# A nanobody against a bacterial acyl carrier protein

The surface that this nanobody covered on its target, a bacterial acyl carrier protein, consisted of the exposed edge of a β-strand, the neighbouring helix and the tail beyond it. The structures and outcomes described here were computed, and however plausible, they remain unverified by experiment.

Target sequence: MYQREELCAKITEIYPEIGQCGIDIDVTFDAEKNAWVVDLIKDSHELKHFLDIPQADDCMDGHQCVSLGLEIAQLRKNIEGKQF

Starting nanobody: QVQLVESGGGLVQAGGSLRLSCAASGSTSGIYEEGWYRQAPGKQRELVATITSGGTTNYADSVKGRFTISRDNAKNTVYLQMNSLKPEDTAVYYCRHAVPLLYGELSYWGQGTQVTVSS

Predicted starting complex, target first:
């Protein structure tokens, strides 16, 4: 199982626009959920994203974290303040 | 997009009461939980009270019996009635709305309103 620092570094490599580990993004492992928790704070919005172990392994092995990338896109849309 | 604006904070003597309001503007569809959190200087933000879309409430032990959370859906406003205030209730109070996502949740936070309880 990867260290939280390794996963955080990979995420910021793939999505550099989200900021820096320990400042804008925090990565922890939740033993009760058996999943990684990626906590992103931007302005008044907070995205808490759960990566199960297979998803985190795919992220570490690949060029993108698909489920996280989708929710980062949702967060960015909400911050931009677009009306529907 | 949702914007949250807290109001109703201020200075009050111990034993007094305040009512905090959190007005939401924008789209509120999908909100499953709303709540109040507080942060005193040098401490972590802590849960005070929550209310679900189904009306279930939850309170921190330190405020049970003194604080009441309620919601007015017509006004998109959540209230925190704070009675029997104590100096240890002094903090910045933040409103939060939570929306579930497929792989997580998105929270909206207000800017905070200061509550100061003097002895």
């Amino acid at each position: 199982m990867y260290q939280r620092e390794e996963l955080c570094a990979k995420i910021t490599e793939i999505y550099p626009e989200i900021g820096q580990c320990g400042i804008d993004i925090d990565v922890t492992f939740d033993a009760e959920k058996n999943a990684w928790v990626v906590d992103l704070i931007k302005d008044s919005h907070e995205l808490k994203h759960f990566l199960d172990i297979p998803q985190a392994d795919d992220c570490m092995d690949g060029h993108q974290c698909v489920s996280l990338g989708l929710e980062i896109a949702q967060l960015r849309k909400n911050i931009e303040g677009k009306q529907f | 997009q949702v914007q949250l604006v807290e109001s109703g904070g201020g200075l009050v003597q111990a034993g007094g009461s305040l009512r905090l309001s959190c007005a939401a503007s924008g789209s509120t569809s999908g909100i499953y939980e709303e709540g109040w959190y507080r942060q005193a200087p040098g401490k972590q933000r802590e849960l005070v009270a929550t209310i679900t879309s189904g009306g279930t409430t939850n309170y921190a032990d330190s405020v049970k019996g003194r604080f009441t959370i309620s919601r007015d859906n017509a006004k998109n406003t959540v209230y925190l009635q704070m009675n029997s205030l104590k100096p240890e209730d002094t903090a910045v109070y933040y409103c939060r709305h939570a929306v579930p996502l497929l792989y997580g949740e998105l929270s909206y936070w207000g800017q905070g309103t200061q509550v100061t309880v003097s002895s």

Residues are numbered sequentially along each chain, without an antibody numbering scheme. At the start, the binder's CDR3 loop ran along the target's strand, with the backbones of Tyr103, Glu105, Ser107 and framework Trp109 hydrogen bonded to those of target Phe50, Lys48, Glu46 and Ser44, respectively. The tip of the loop met Glu71 on the target's helix.

All mutations were in the binder. Each variant was made from, and compared with, the best design so far, called the parent.

## CDR3 between the strand and the helix

The first variant, L101V+Y103W+L106I, ranked worse than the starting design. In the parent, Leu101 lay against target Glu71, Tyr103 against His49, Ser67 and Glu71, and Leu106 against His45. The variant could not be placed reliably on the target, so the loss could not be traced to any one side chain.

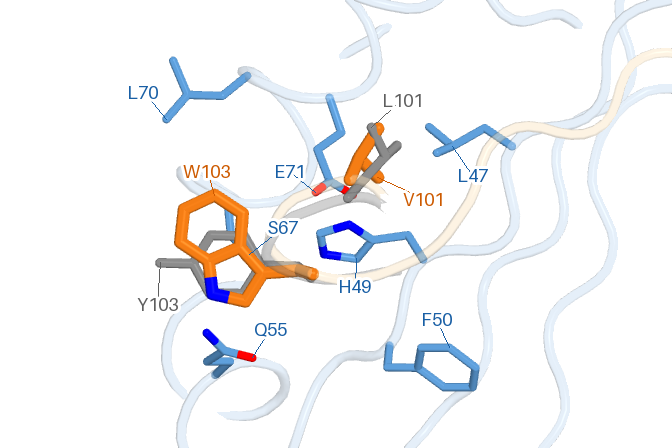
Y103W and L101V near target His49, Ser67 and Glu71, with old side chains in gray, new ones in orange and target residues in blue. Dashes in these pictures mark polar contacts in a single prediction; the text counts only contacts that most of the models share.

With G104R+S107R, computed binding went down. Gly104 had only grazed target Lys48, His49, Phe50 and Glu71, while Ser107 paired with Glu46 through its backbone. No dependable complex emerged. Glycine allows backbone angles that other residues resist, so arginine may have strained the turn, although its effect was not tested alone.

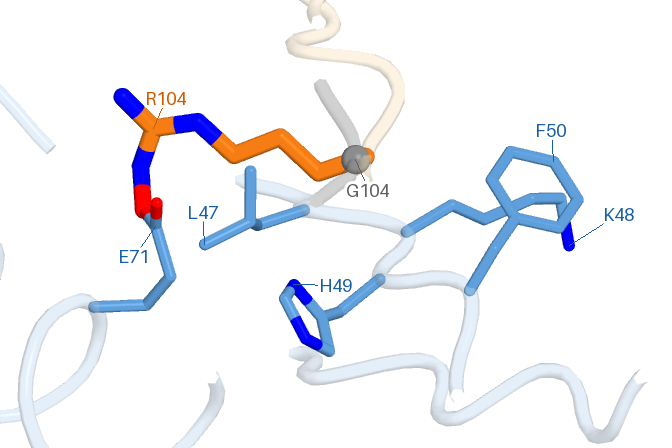
G104R beside target Lys48, His49, Phe50 and Glu71.

L102F+Y103R+S107T was predicted to diminish binding. Leu102 and Ser107 had held target Glu71 and Glu46 through their backbones, whereas Tyr103 also used its ring. The new arrangement was uncertain, but a flexible, charged arginine was plausibly a poor substitute for a flat surface against target His49.

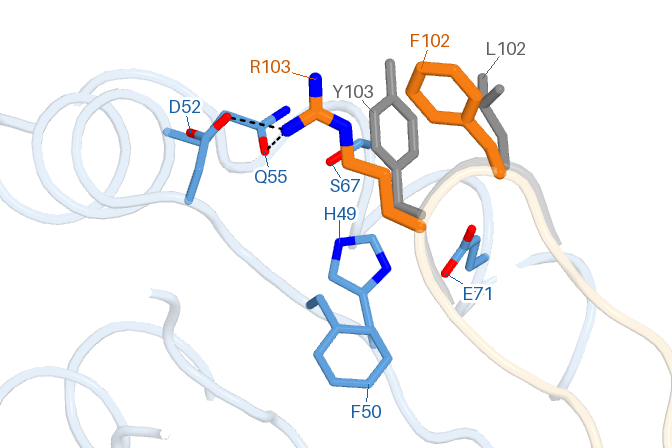
Y103R and L102F near target His49, Phe50, Ser67 and Glu71.

Y103L+S107K also ranked worse, with no trustworthy position on the target. Leucine kept position 103 hydrophobic but removed the ring that had covered target His49, Ser67 and Glu71. That suggested a preference for aromatic shape, though the lysine introduced opposite target Glu46 confounded the comparison.

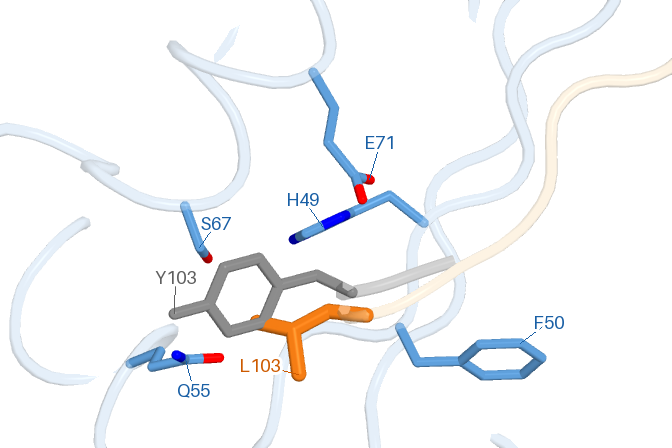
Y103L among target His49, Phe50, Ser67 and Glu71.

Computed binding went up with L102Q+Y103W+L106I, which became the new parent. Trp103 kept the tyrosine's contacts and backbone hydrogen bonds, and its larger ring also reached target Leu70. Where Leu106 had touched target His45, Ile106 lay against Gln74 and the hydrophobic Leu75. Gln102 preserved the backbone bond to target Glu71.

Better coverage of the helix was a likely explanation, but no single mutation could be credited. The first variant had shared Y103W and L106I, so the difference lay in keeping Leu101, gaining Gln102, or both.

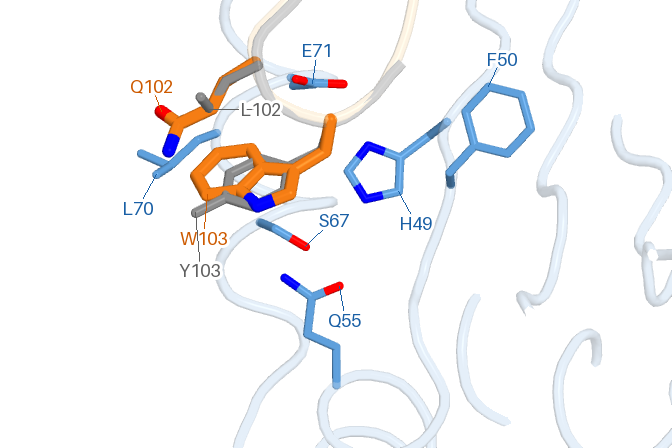
Y103W and L102Q near target His49, Ser67, Leu70 and Glu71.

On this parent, L101V+S107K was predicted to diminish binding sharply. Leu101 had rested on target Glu71 and Ser107 had paired with Glu46, but the variant had no well-defined binding mode. Valine is shorter than leucine and branches next to the backbone, so it may have failed to reach the helix. The lysine's share remained unclear.

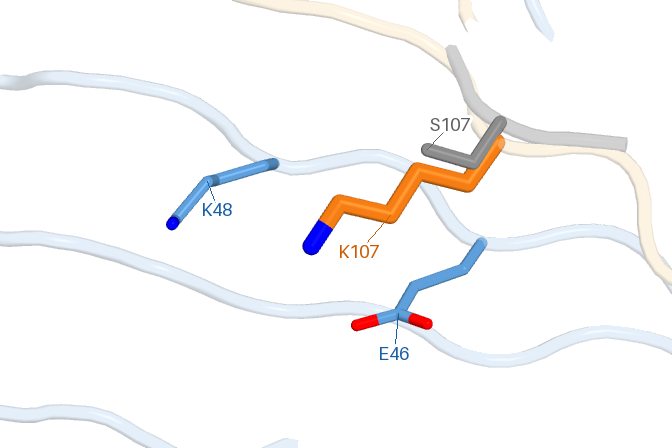
S107K opposite target Glu46 and Lys48.

## Positions 108 and 101, on either side of the loop

Y108W alone was predicted to boost binding and was carried forward. Tyr108 had touched target His45 and hydrogen bonded to Asn78. Trp108 gave up that bond and lay against both residues, suggesting that a broad ring was worth more here than a hydroxyl group.

The binder also gained contacts with the target's tail: Leu101 reached Phe84, Val2 met Gly81, and Gln1 formed a backbone bond with Glu80. Its Trp109 lost a hydrogen bond to target Glu46.

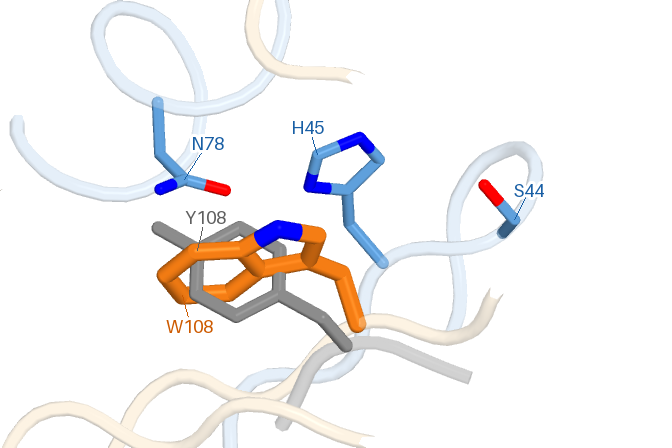
Y108W beside target Ser44, His45 and Asn78.

L101P ranked far worse. The parent's leucine fitted against target Glu71, Gln74 and Phe84, and with proline the complex could not be modelled with confidence. Proline has less reach and restricts the backbone, and following Pro100 it may have distorted the loop.

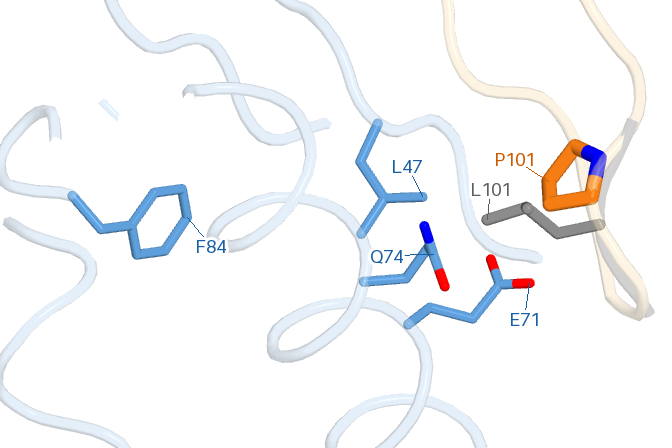
L101P near target Glu71, Gln74 and Phe84.

Computed binding also went down steeply with L101D, again without a settled complex. Aspartate put a negative charge where leucine had touched the acidic Glu71 and the aromatic Phe84 of the target. Repulsion and the cost of shielding a charge from water probably added to the loss of hydrophobic contact.

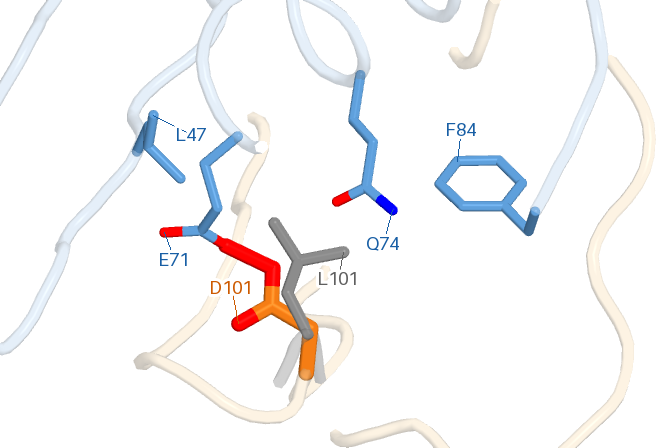
L101D near target Leu47, Glu71, Gln74 and Phe84.

## The CDR3 tip, the paired strand and CDR1

S29Q+W103N+G104N ranked far worse, and its placement was unresolved. In CDR1, Ser29 had only brushed target Gln83. Trp103, however, had spanned target His49, Ser67, Leu70 and Glu71, and the backbone of Gly104 had bonded to Glu71. A small, polar asparagine could hardly replace the tryptophan's surface, which was a likely but unproven cause.

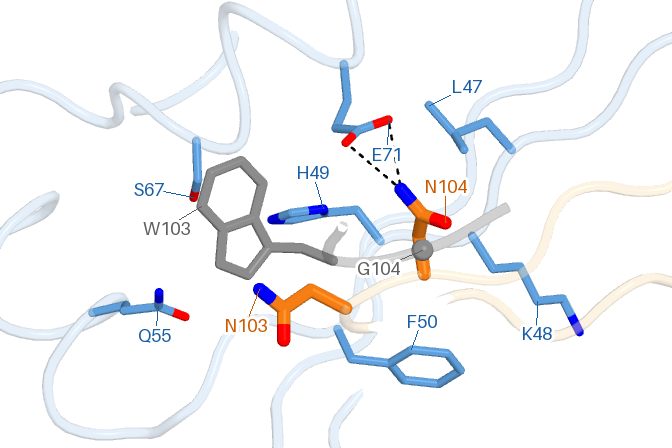
W103N and G104N near target His49, Phe50, Ser67 and Glu71.

A large drop in computed binding followed G104L+E105R+S107A. All three original residues had hydrogen bonded through their backbones, to target Glu71, Lys48 and Glu46, respectively. Such bonds can survive a substitution, yet no credible complex remained. Leucine may have crowded the turn, or reversing the charge at position 105 may have been unfavorable near target Lys48.

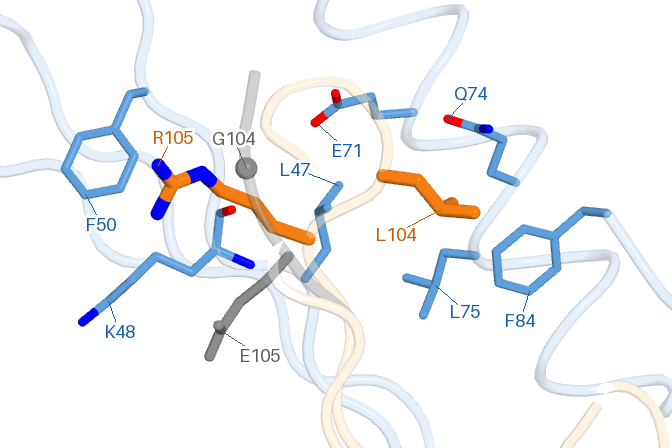
G104L and E105R, with the variant laid onto the parent's pose, near target Lys48, Phe50 and Glu71.

E34Q+S107K ranked far better, and both mutations entered the parent. Position 34, in CDR1, made no lasting target contact before or after. Lys107 kept the serine's backbone bond to target Glu46 but sat near the like-charged Lys48. Elsewhere, binder Ser27 gained a backbone bond to target Gly81, Trp109 regained its bond to Glu46, and Gln1 lost its bond to Glu80.

The mutated residues' own contacts did not explain the gain. Both changes made the binder more positive, which might suit an acidic target, but their effects were not separated. Lys107 was evidently acceptable in this setting, which cast more suspicion on its earlier partners, Y103L and L101V.

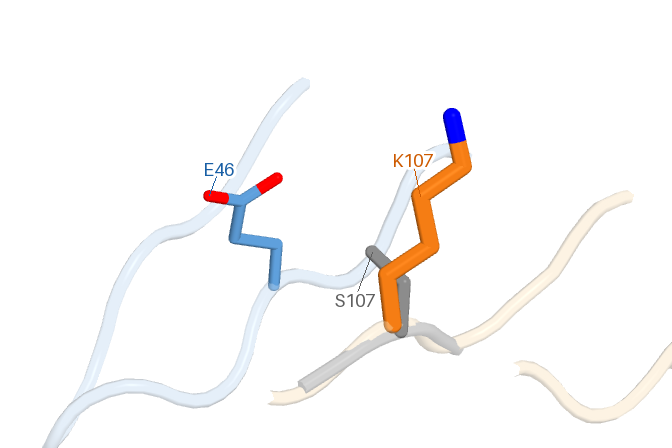
S107K opposite target Glu46.

## The end of the helix and the tail

G26K+I106Y was predicted to diminish binding greatly. Gly26 in CDR1 had scarcely reached target Gly81, whereas Lys26 hydrogen bonded to its backbone. Ile106 had nestled against target Gln74, Leu75, Asn78 and Phe84. Tyr106 left Gln74, kept the others and extended to Glu46 and His45, hydrogen bonding to the latter.

Binder Trp109 gained contact with target Ser44, but Ser27 lost its bond to Gly81, and Ser29 and Trp108 lost their close contacts with Gln83 and Asn78. The new interactions apparently did not repay these losses, and either mutation could have been responsible.

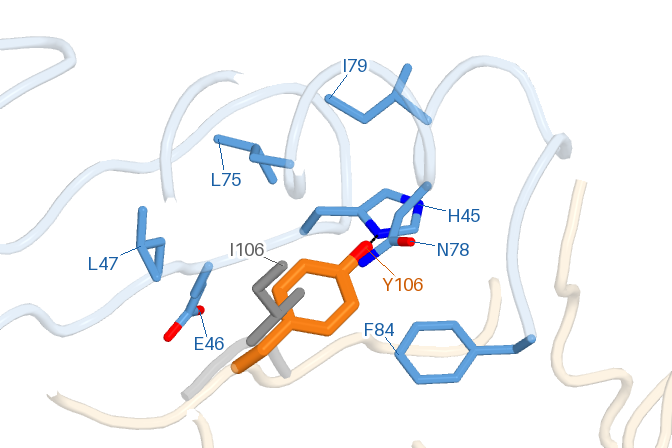
I106Y among target His45, Glu46, Leu75, Asn78 and Phe84.

G26A by itself ranked worse. The glycine's faint contact with target Gly81 disappeared, along with the Ser27 bond to Gly81 and the fit of Ser29 against Gln83. Both replacements at position 26 had now been accompanied by these losses, suggesting that glycine let CDR1 bend toward the target's tail.

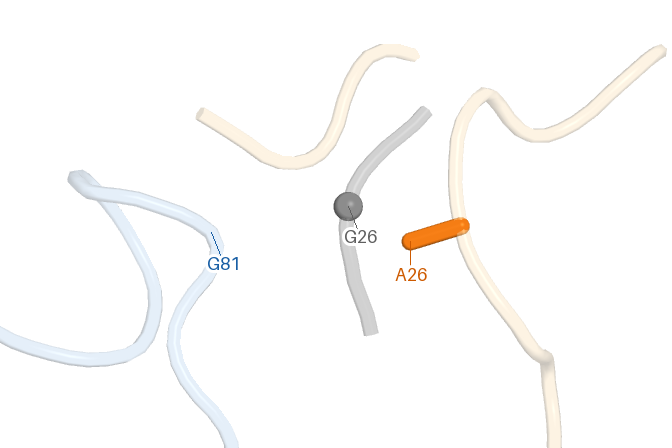
G26A near target Gly81.

The reversion W108Y sent computed binding far down. Trp108 had bridged target His45 and Asn78, and with tyrosine the binder's position became uncertain. Earlier parents had accommodated Tyr108, so the size of the drop suggested that the interface had come to depend on the larger ring.

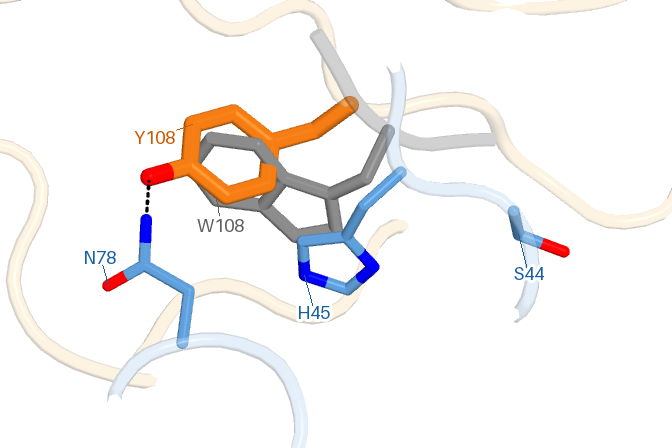
W108Y beside target Ser44, His45 and Asn78.

V99T+L101V+I106V ranked far worse and yielded no reliable structure of the complex. Val99, Leu101 and Ile106 had all touched target Phe84, and the last two also met Gln74. Making one polar and shortening the others probably eroded a shared hydrophobic cluster.

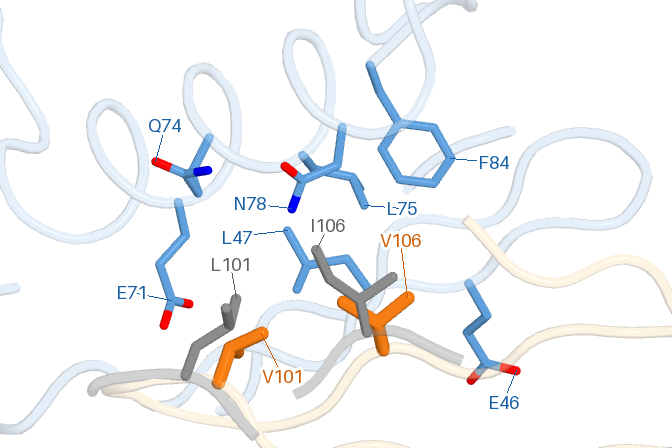
I106V and L101V near target Gln74, Leu75 and Phe84.

I106V alone was enough for a large predicted loss of binding. Valine, one methylene group smaller, kept target Leu75 and Asn78 and touched Leu47, but no longer reached Gln74 or Phe84. Binder Gly104 gained a backbone bond to target Glu71, while Ser27 lost its bond to Gly81 and Ser29 its fit against Gln83. Isoleucine's extra reach may have helped to hold the target's tail where CDR1 could meet it.

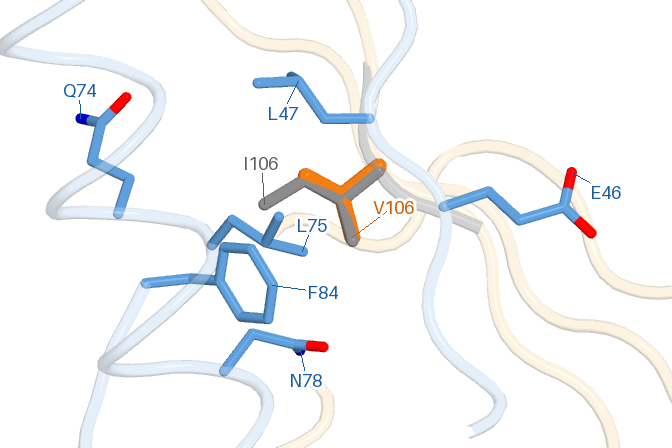
I106V among target Leu47, Gln74, Leu75, Asn78 and Phe84.

With S29R+G104Y+W108D, computed binding went down sharply and no convincing complex was found. The mutations replaced a serine hydrogen bonded to target Gln83, the glycine lying close to Lys48, His49, Phe50 and Glu71, and the ring across His45 and Asn78. Losing that ring was a likely contributor, given the W108Y result, and tyrosine may also have crowded the turn.

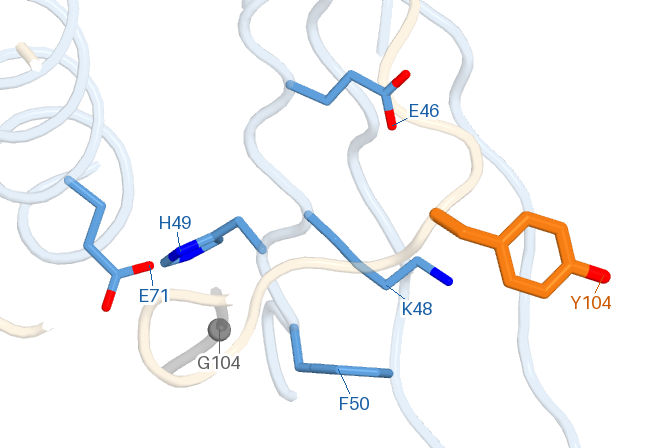
G104Y, with the variant laid onto the parent's pose, near target Lys48, His49, Phe50 and Glu71.

## The interface as a whole

The best design carried E34Q+L102Q+Y103W+L106I+S107K+Y108W. It ranked far better than the starting nanobody, and its interface was predicted with confidence.

Final nanobody: QVQLVESGGGLVQAGGSLRLSCAASGSTSGIYEQGWYRQAPGKQRELVATITSGGTTNYADSVKGRFTISRDNAKNTVYLQMNSLKPEDTAVYYCRHAVPLQWGEIKWWGQGTQVTVSS

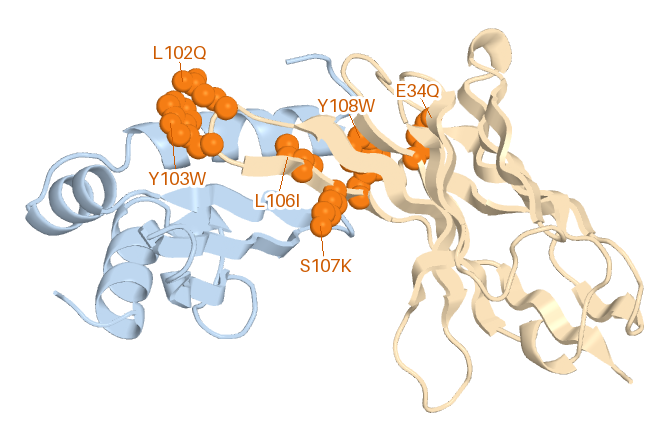
The final complex, with the target in pale blue, the binder in pale orange and the side chains that differ from the start as orange spheres.

The predictions favored a binder whose backbone, at positions 103, 105, 107 and 109, paired with the target's strand and whose side chains covered the adjacent helix. They favored tryptophan at 108, across target His45 and Asn78, and a large aromatic at 103, against His49 and Leu70, although the latter was never tested alone. Around target Phe84 they favored a close aliphatic fit from Val99, Leu101 and Ile106. In CDR1, Gly26 appeared to let Ser27 and Ser29 reach the tail. Gln34, Gln102 and Lys107 were favored only in combinations.

The changes to avoid, on these predictions, were proline or negative charge at 101, a shorter side chain at 106, a smaller ring at 108 and replacement of Gly26. Variants that lost the ring at 103, replaced Gly104, or put valine at 101 or tyrosine at 106 also ranked worse, though always with other mutations present.